# Mutating a nanobody against a heavy-metal-associated domain

Our target was a bacterial heavy-metal-associated domain-containing protein.

Target sequence: MNDTALKNKVIQTLLDIIPHLEIAHHIPGRIRLRISFSGIESLQGVDLGNHVNQIPGILSVRVNALALSAVVEYDPERLDPGLWEALAGLKDRPEQTKEVVDRLLALWG

Starting nanobody, numbered sequentially: QVQLVESGGGSVQPGGSLRLSCVVSGYTFSINATGWFRQVPGKGLEWVSGIDRRSGYTYYADSVKGRFTISQDNAKNTVYLQMNSLKPEDTAMYYCAAVRIPPGTFTWYLYWGKGTQVTVSS

The two are predicted to dock like this:
Amino acid sequence: MNDTALKNKVIQTLLDIIPHLEIAHHIPGRIRLRISFSGIESLQGVDLGNHVNQIPGILSVRVNALALSAVVEYDPERLDPGLWEALAGLKDRPEQTKEVVDRLLALWG
Amino acid sequence: QVQLVESGGGSVQPGGSLRLSCVVSGYTFSINATGWFRQVPGKGLEWVSGIDRRSGYTYYADSVKGRFTISQDNAKNTVYLQMNSLKPEDTAMYYCAAVRIPPGTFTWYLYWGKGTQVTVSS
């Protein structure tokens, strides 16, 4: 069995970083995220890449902390582009968190 | 320890130019990016510009695009901010910052200089 604790840790890490992110530019397969300065400051020392790279469909993550940005390349056949939009919207619609988490967990399915 | 020392601040009239320097020492082989922030007393920090150490790609806040140029001399571990067409609203304390990414990790640490004052006024 894939490690359930690992999946939960990855999802919790994503939920912790979402308030600090905005989508700057998105096409299927490639998303550029803007990271707030408060996020850059508060997330230092946290190994985000070790968890984010475990997500099925992610091909690469590049972070430039002093450009306040990250670029994620992903397989849109595996990771639905709409899921990124749903994640980014959670700060405005926190009641949708369980539905989005269920969609994330399905990636390992 | 990573240390950052800024210099080159001062007073200039509107339309003038200044060049800031930031010398980085310490864990310099792990420094992935450097950049500049500024702060007006009573306001929060505003990001100004950043440069990726390896690729040399540069990034700018909209408020300074076309007027400011960030550059680096990696042999001297120095980052520069050329500020042209200065305006009174550019008046601030300018801080150099660096990002250290320990090898083999996706983790970052921020380091800050003490700042250098830039004043743009008649």

Every structure and outcome here was computed, and none was measured.

## 1. W108->F

We began in the nanobody's CDR3, with W108->F. This tryptophan packed against target I40, L43, Q44 and L48, and hydrogen-bonded to the backbones of I40 and G45. Scoring placed the mutant below the baseline, our starting design, with no reliable pose. Phenylalanine lacks the ring NH, so losing the I40 bond probably mattered.

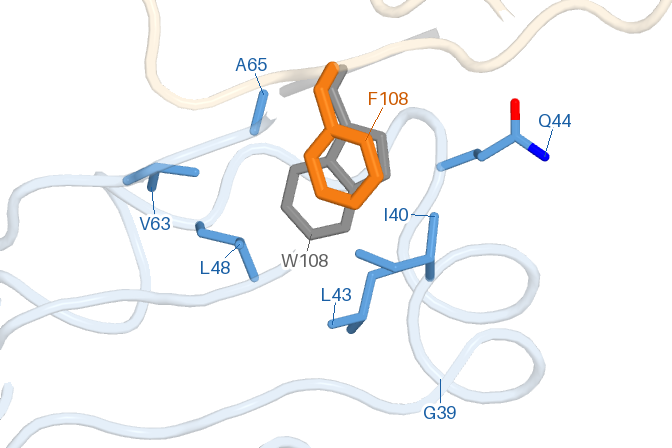
W108->F near target I40, L43, Q44 and L48, with the old side chain gray, the new one orange and the target blue. Only one of the repeated predictions is pictured each time, with dashes for its possible hydrogen bonds; the description keeps to bonds found in a majority of the models.

## 2. G50->I

Next came G50->I in CDR2, where glycine just grazed target L66. In simulations, the mutant was predicted to bind about as favorably as the baseline. Isoleucine did pack against L66, but that bought no clear gain, and glycine stayed.

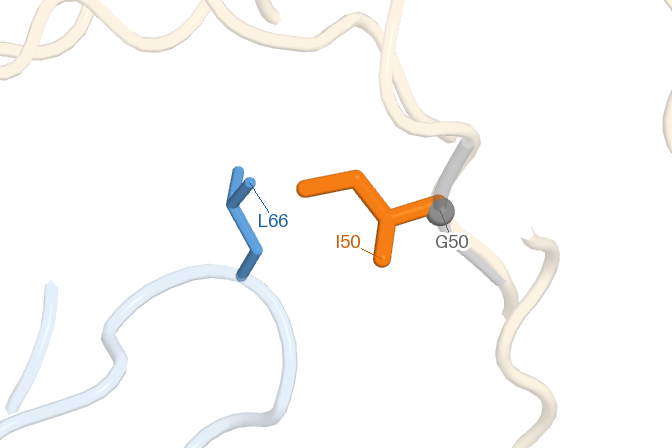
G50->I beside target L66, with the old binder laid onto the new pose.

## 3. Y59->T, T107->V, L110->K

In CDR2, Y59 brushed target N64. In CDR3, T107 lay against target G45 and V46, while L110 contacted I40, E41 and Q44. With Y59->T, T107->V and L110->K, predicted binding weakened. No dependable pose emerged, and we could not single out a cause.

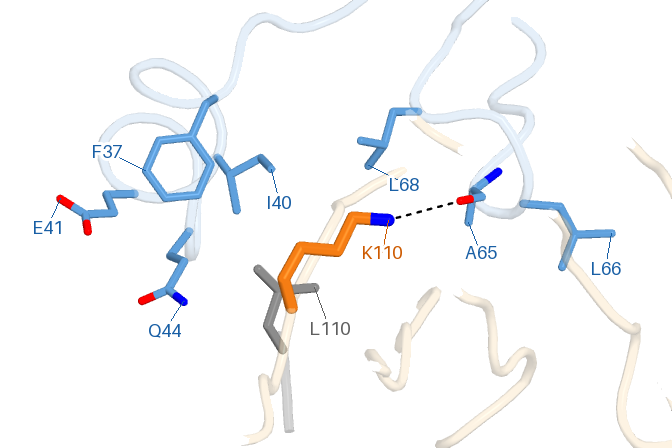
L110->K near target I40, E41 and Q44.

## 4. A33->I, W108->Q, Y109->S

A33, in CDR1, touched target L66, W108 sat against I40 and L43, and Y109 covered G45. The combination of A33->I, W108->Q and Y109->S scored below the baseline, without a convincing pose. Removing two aromatic rings plausibly cost packing, though A33->I may have contributed.

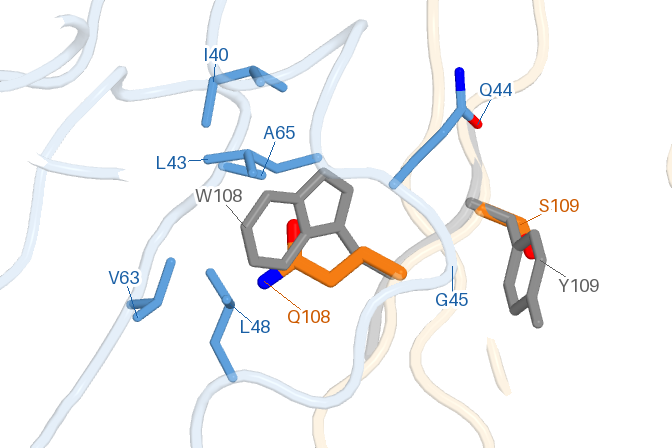
W108->Q and Y109->S near target I40, Q44 and G45, with the mutant laid onto the earlier pose.

## 5. V99->L, W108->F

Here W108->F returned alongside V99->L, at a CDR3 position touching target A65. The modelled mutant bound less favorably than the baseline and found no reliable pose. Since W108->F had done that alone, we learned little about leucine.

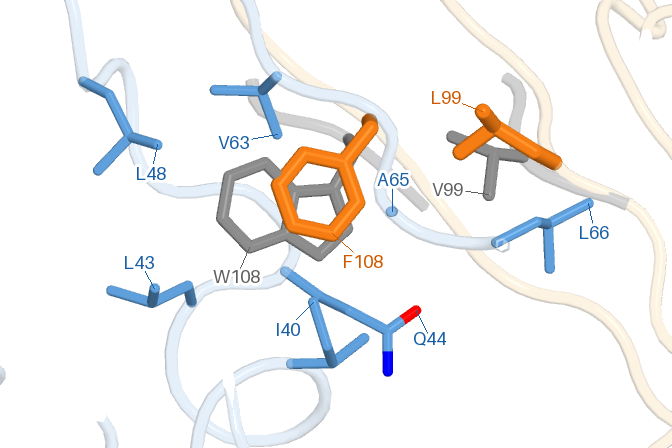
W108->F and V99->L near target I40, L43, A65 and L66.

## 6. T34->L, F106->S, W108->Y

T34, in CDR1, had no steady contact. F106, in CDR3, packed against target L48, G49, V61 and V63, and W108 bonded to I40. With T34->L, F106->S and W108->Y, the predicted binding was essentially unchanged, so the baseline stood.

L34 and S106 only skimmed the target. But Y108 kept the hydrogen bonds to I40 and G45, and most of the packing. Its hydroxyl is what phenylalanine lacks, which suggested that this site suits an aromatic ring with a hydrogen-bond donor.

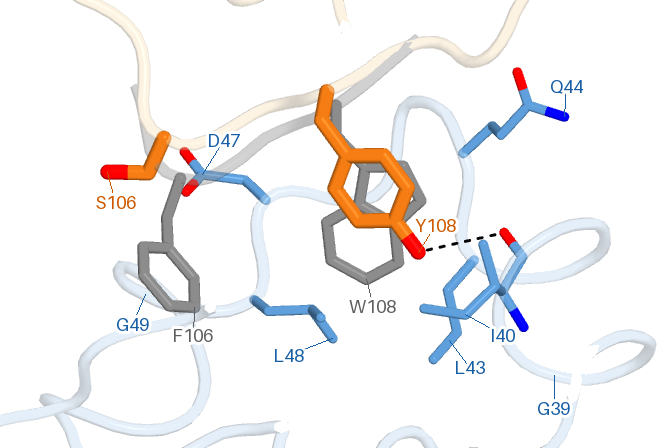
W108->Y and F106->S near target I40, Q44, L48 and G49.

## 7. D52->H, T107->I

D52, in CDR2, made no lasting contact, while T107 touched target G45 and V46. Scoring put D52->H with T107->I below the baseline. The pose was uncertain, so the contacts offered no explanation.

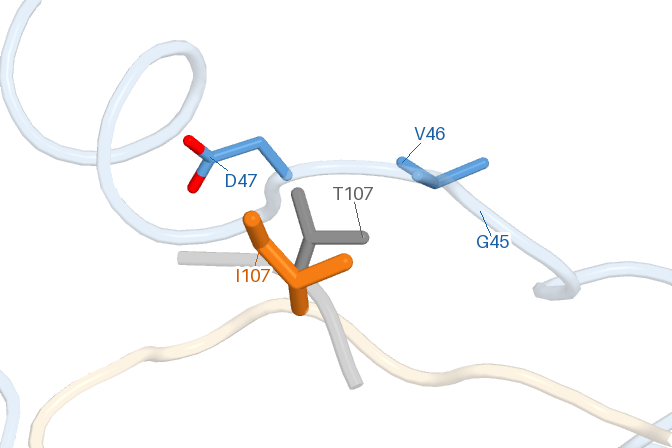
T107->I beside target G45, V46 and D47.

## 8. F106->L

Now take F106->L, at the ring resting on target L48, G49, V61 and V63. In simulations, this mutant was predicted to bind more favorably, and it became the baseline. Leucine kept the first three contacts and added a backbone-to-backbone hydrogen bond with L48. A smaller hydrophobic side chain may have let the loop settle closer.

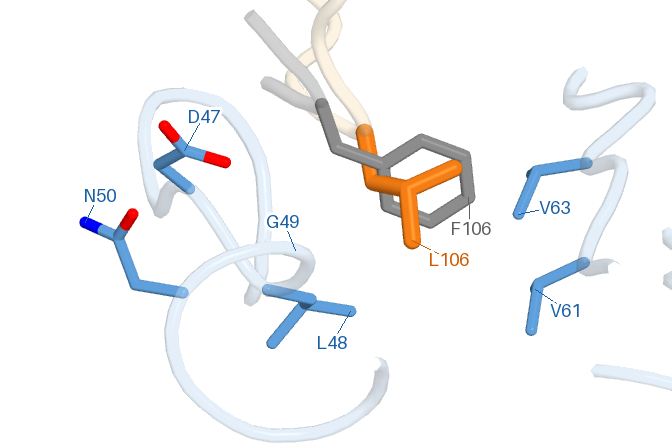
F106->L near target L48, G49, V61 and V63.

## 9. W108->F

On this baseline, W108 also reached target V63 and A65, and we revisited W108->F. Predicted binding fell sharply, with no trustworthy pose. Again, a smaller ring unable to bond to I40 seemed insufficient.

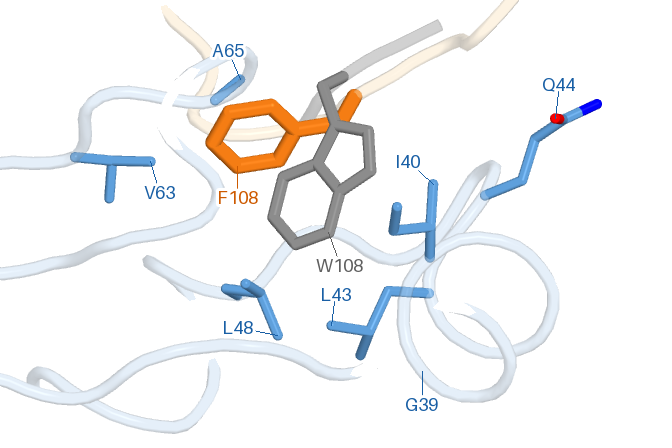
W108->F near target I40, L43, V63 and A65.

## 10. G50->A, V99->E, T107->I

G50 grazed target L66, V99 packed against A65 and L66, and T107 touched G45. Together, G50->A, V99->E and T107->I scored above the baseline, and all three were carried forward.

A50 packed against target L66, I107 reached D47, and E99 hydrogen-bonded to the backbones of A65 and L66. A carboxylate suits exposed backbone NH groups, which may have helped offset losing L106's bond to L48. Still, no single mutation could claim the credit.

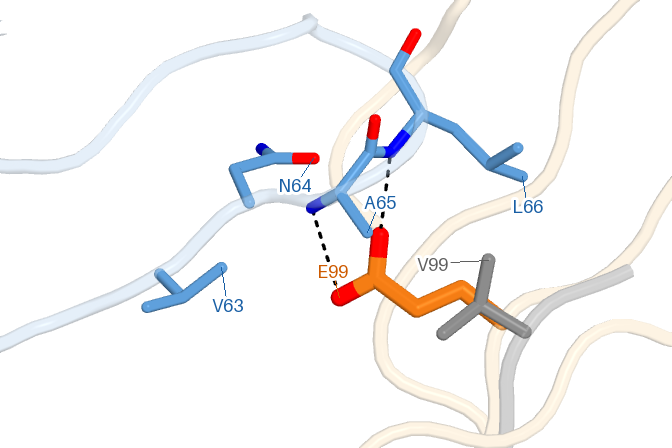
V99->E near target N64, A65 and L66.

## 11. N32->K, I101->G, Y109->I

N32 in CDR1 and I101 in CDR3 both brushed target V63, and Y109 covered G45. With N32->K, I101->G and Y109->I, modelled binding was far less favorable, and no pose was dependable. Glycine may have loosened the loop, or the tyrosine may have been missed.

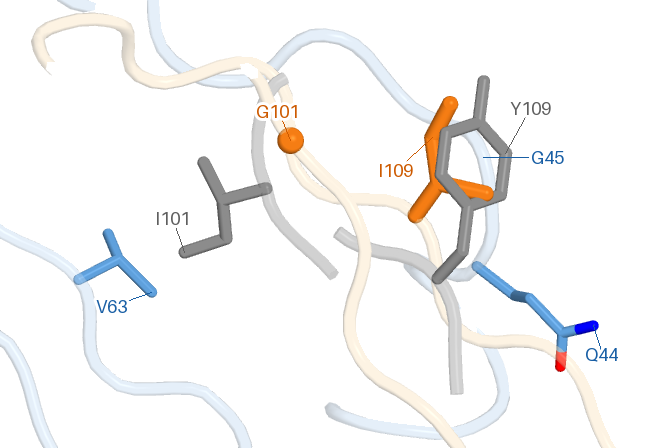
Y109->I and I101->G near target Q44, G45 and V63.

## 12. E99->F

E99->F replaced the glutamate bonded to the backbones of target A65 and L66. Predicted binding weakened. Phenylalanine still packed against both residues, but the two hydrogen bonds disappeared, as did contacts from binder A97 and L110 to L66. Hydrophobic bulk apparently could not replace the polar interaction.

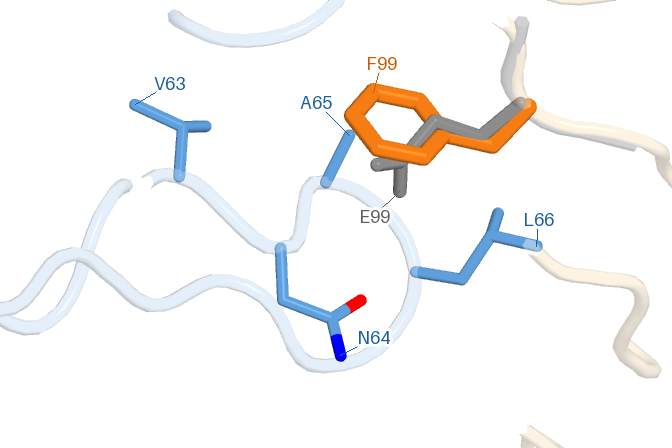
E99->F near target N64, A65 and L66.

## 13. Y59->W, I101->K

Y59 now rested on target A67, while I101 hardly reached V63. Scoring placed Y59->W with I101->K far above the baseline, and we kept both. W59 spanned target N64 and A67, and K101 hydrogen-bonded to the backbone of V63. A broader ring and an amine suited to a backbone carbonyl could each have helped.

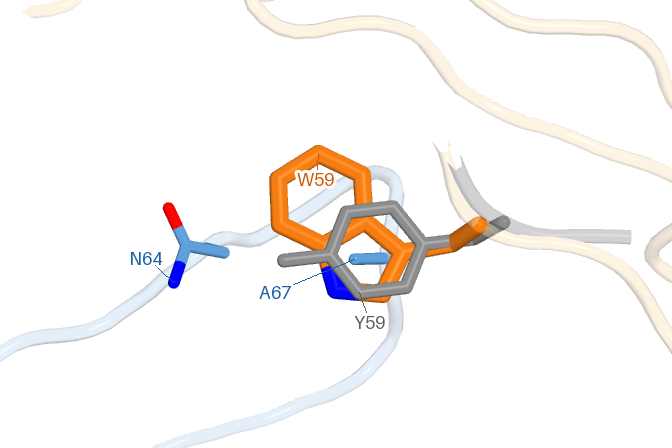
Y59->W beside target N64 and A67.

## 14. A97->L, E99->Y, L106->Y

In CDR3, A97 touched target L66, E99 bonded to A65 and L66, and L106 packed against L48, G49 and V61. In simulations, the mutant with A97->L, E99->Y and L106->Y was predicted to bind far less favorably, with no credible pose. Three larger side chains may have crowded the interface, and the carboxylate was gone too.

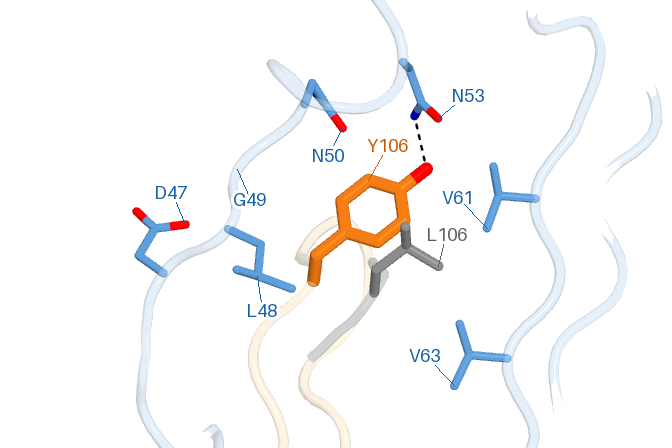
L106->Y near target L48, G49 and V61.

## 15. L106->G

L106->G removed the side chain lying on target L48, G49 and V61. Predicted binding dropped steeply. Glycine made a backbone hydrogen bond to target D47 but lost all that packing, suggesting that this baseline relied on leucine's hydrophobic contact.

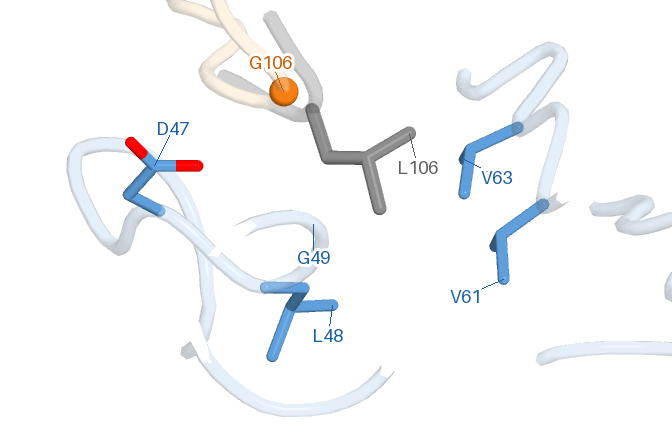
L106->G near target D47, L48, G49 and V61.

## 16. A33->D

By now A33 only grazed target L66. A33->D scored about level with the baseline and was not kept. Aspartate hydrogen-bonded to target N64 and the A65 backbone, and binder D52 formed a salt bridge with target R62. However, E99 lost its bond to L66. That loss, and the cost of stripping water from charges, may have cancelled the gains.

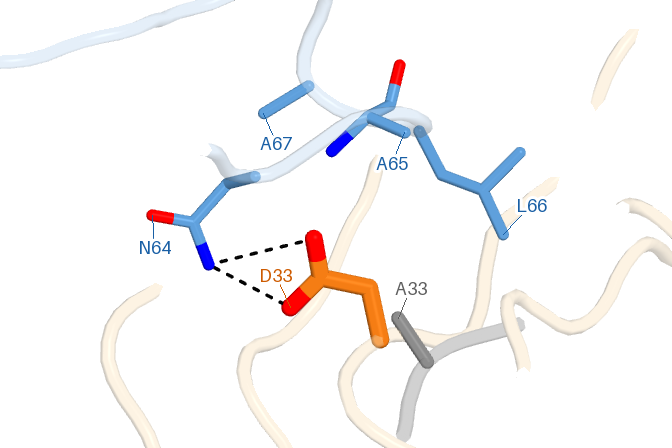
A33->D near target N64, A65 and L66.

## 17. A50->R, L106->S

A50 touched target L66, and L106 covered L48, G49 and V61. With A50->R and L106->S, modelled binding was much less favorable. R50 reached target N64, L66 and A67, while W59 lost N64. S106, like glycine, kept only a backbone bond to D47. Lost packing probably contributed, although serine had been tolerated in mutant 6, against an earlier baseline and with different partners.

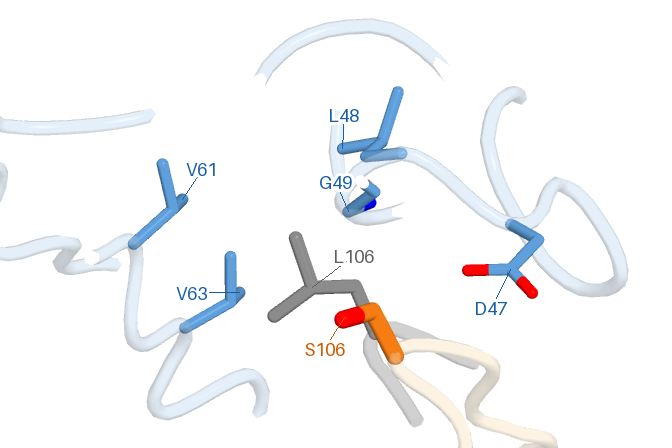
L106->S near target D47, L48, G49 and V61.

## 18. K101->I, W108->S

K101 bonded to the target's V63 backbone, and W108 lay among I40, L43, L48 and their neighbors. With K101->I and W108->S, predicted binding weakened greatly, leaving no reliable pose. Losing the large ring and the lysine's bond could both have mattered.

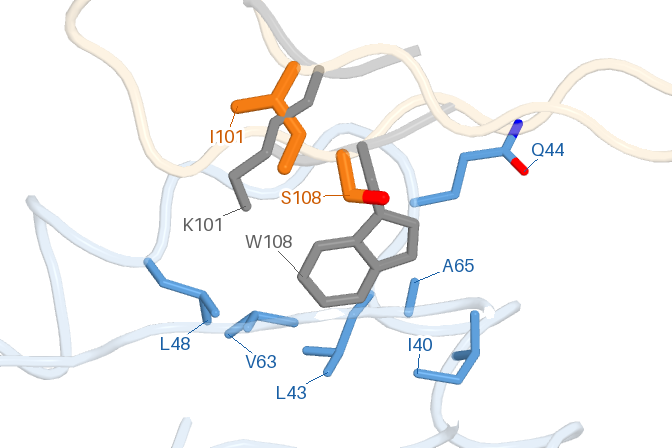
W108->S and K101->I near target I40, L43, L48 and V63.

## What the predictions favored

Our best design was mutant 13, carrying G50->A, Y59->W, V99->E, I101->K, F106->L and T107->I. It was predicted to bind far better than the start, with a confidently modelled interface.

Final sequence: QVQLVESGGGSVQPGGSLRLSCVVSGYTFSINATGWFRQVPGKGLEWVSAIDRRSGYTWYADSVKGRFTISQDNAKNTVYLQMNSLKPEDTAMYYCAAERKPPGTLIWYLYWGKGTQVTVSS

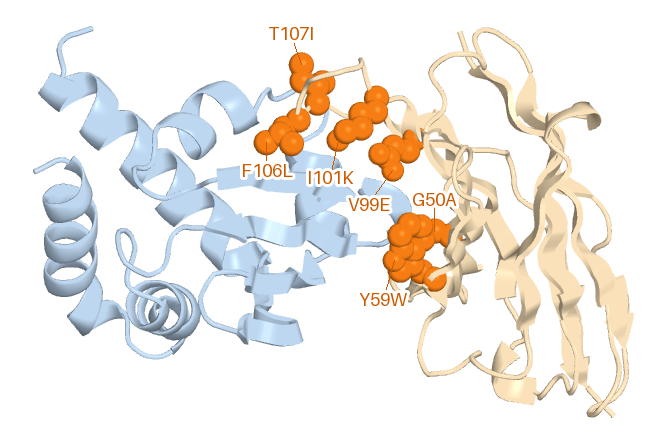
The final complex, with the target pale blue, the binder pale orange and the mutated side chains as orange spheres.

So what did this target want? The predictions favored a CDR3 that combined hydrophobic packing with hydrogen bonds to the target's backbone. Binder position 108 called for an aromatic donor toward target I40: tryptophan, or possibly tyrosine. Position 106 did best with leucine against target L48, G49 and V61, and position 99 with glutamate facing A65 and L66.

Lysine at 101, tryptophan at 59, alanine at 50 and isoleucine at 107 were favored too, though only in combinations. Around them, binder Y109 and L110 contacted target G45 and Q44, and framework residues F37, L45 and W112 enclosed the target's own F37.

The predictions argued against phenylalanine at 108 or 99, against stripping the side chain from 106, and against assuming that extra contacts alone would improve a design.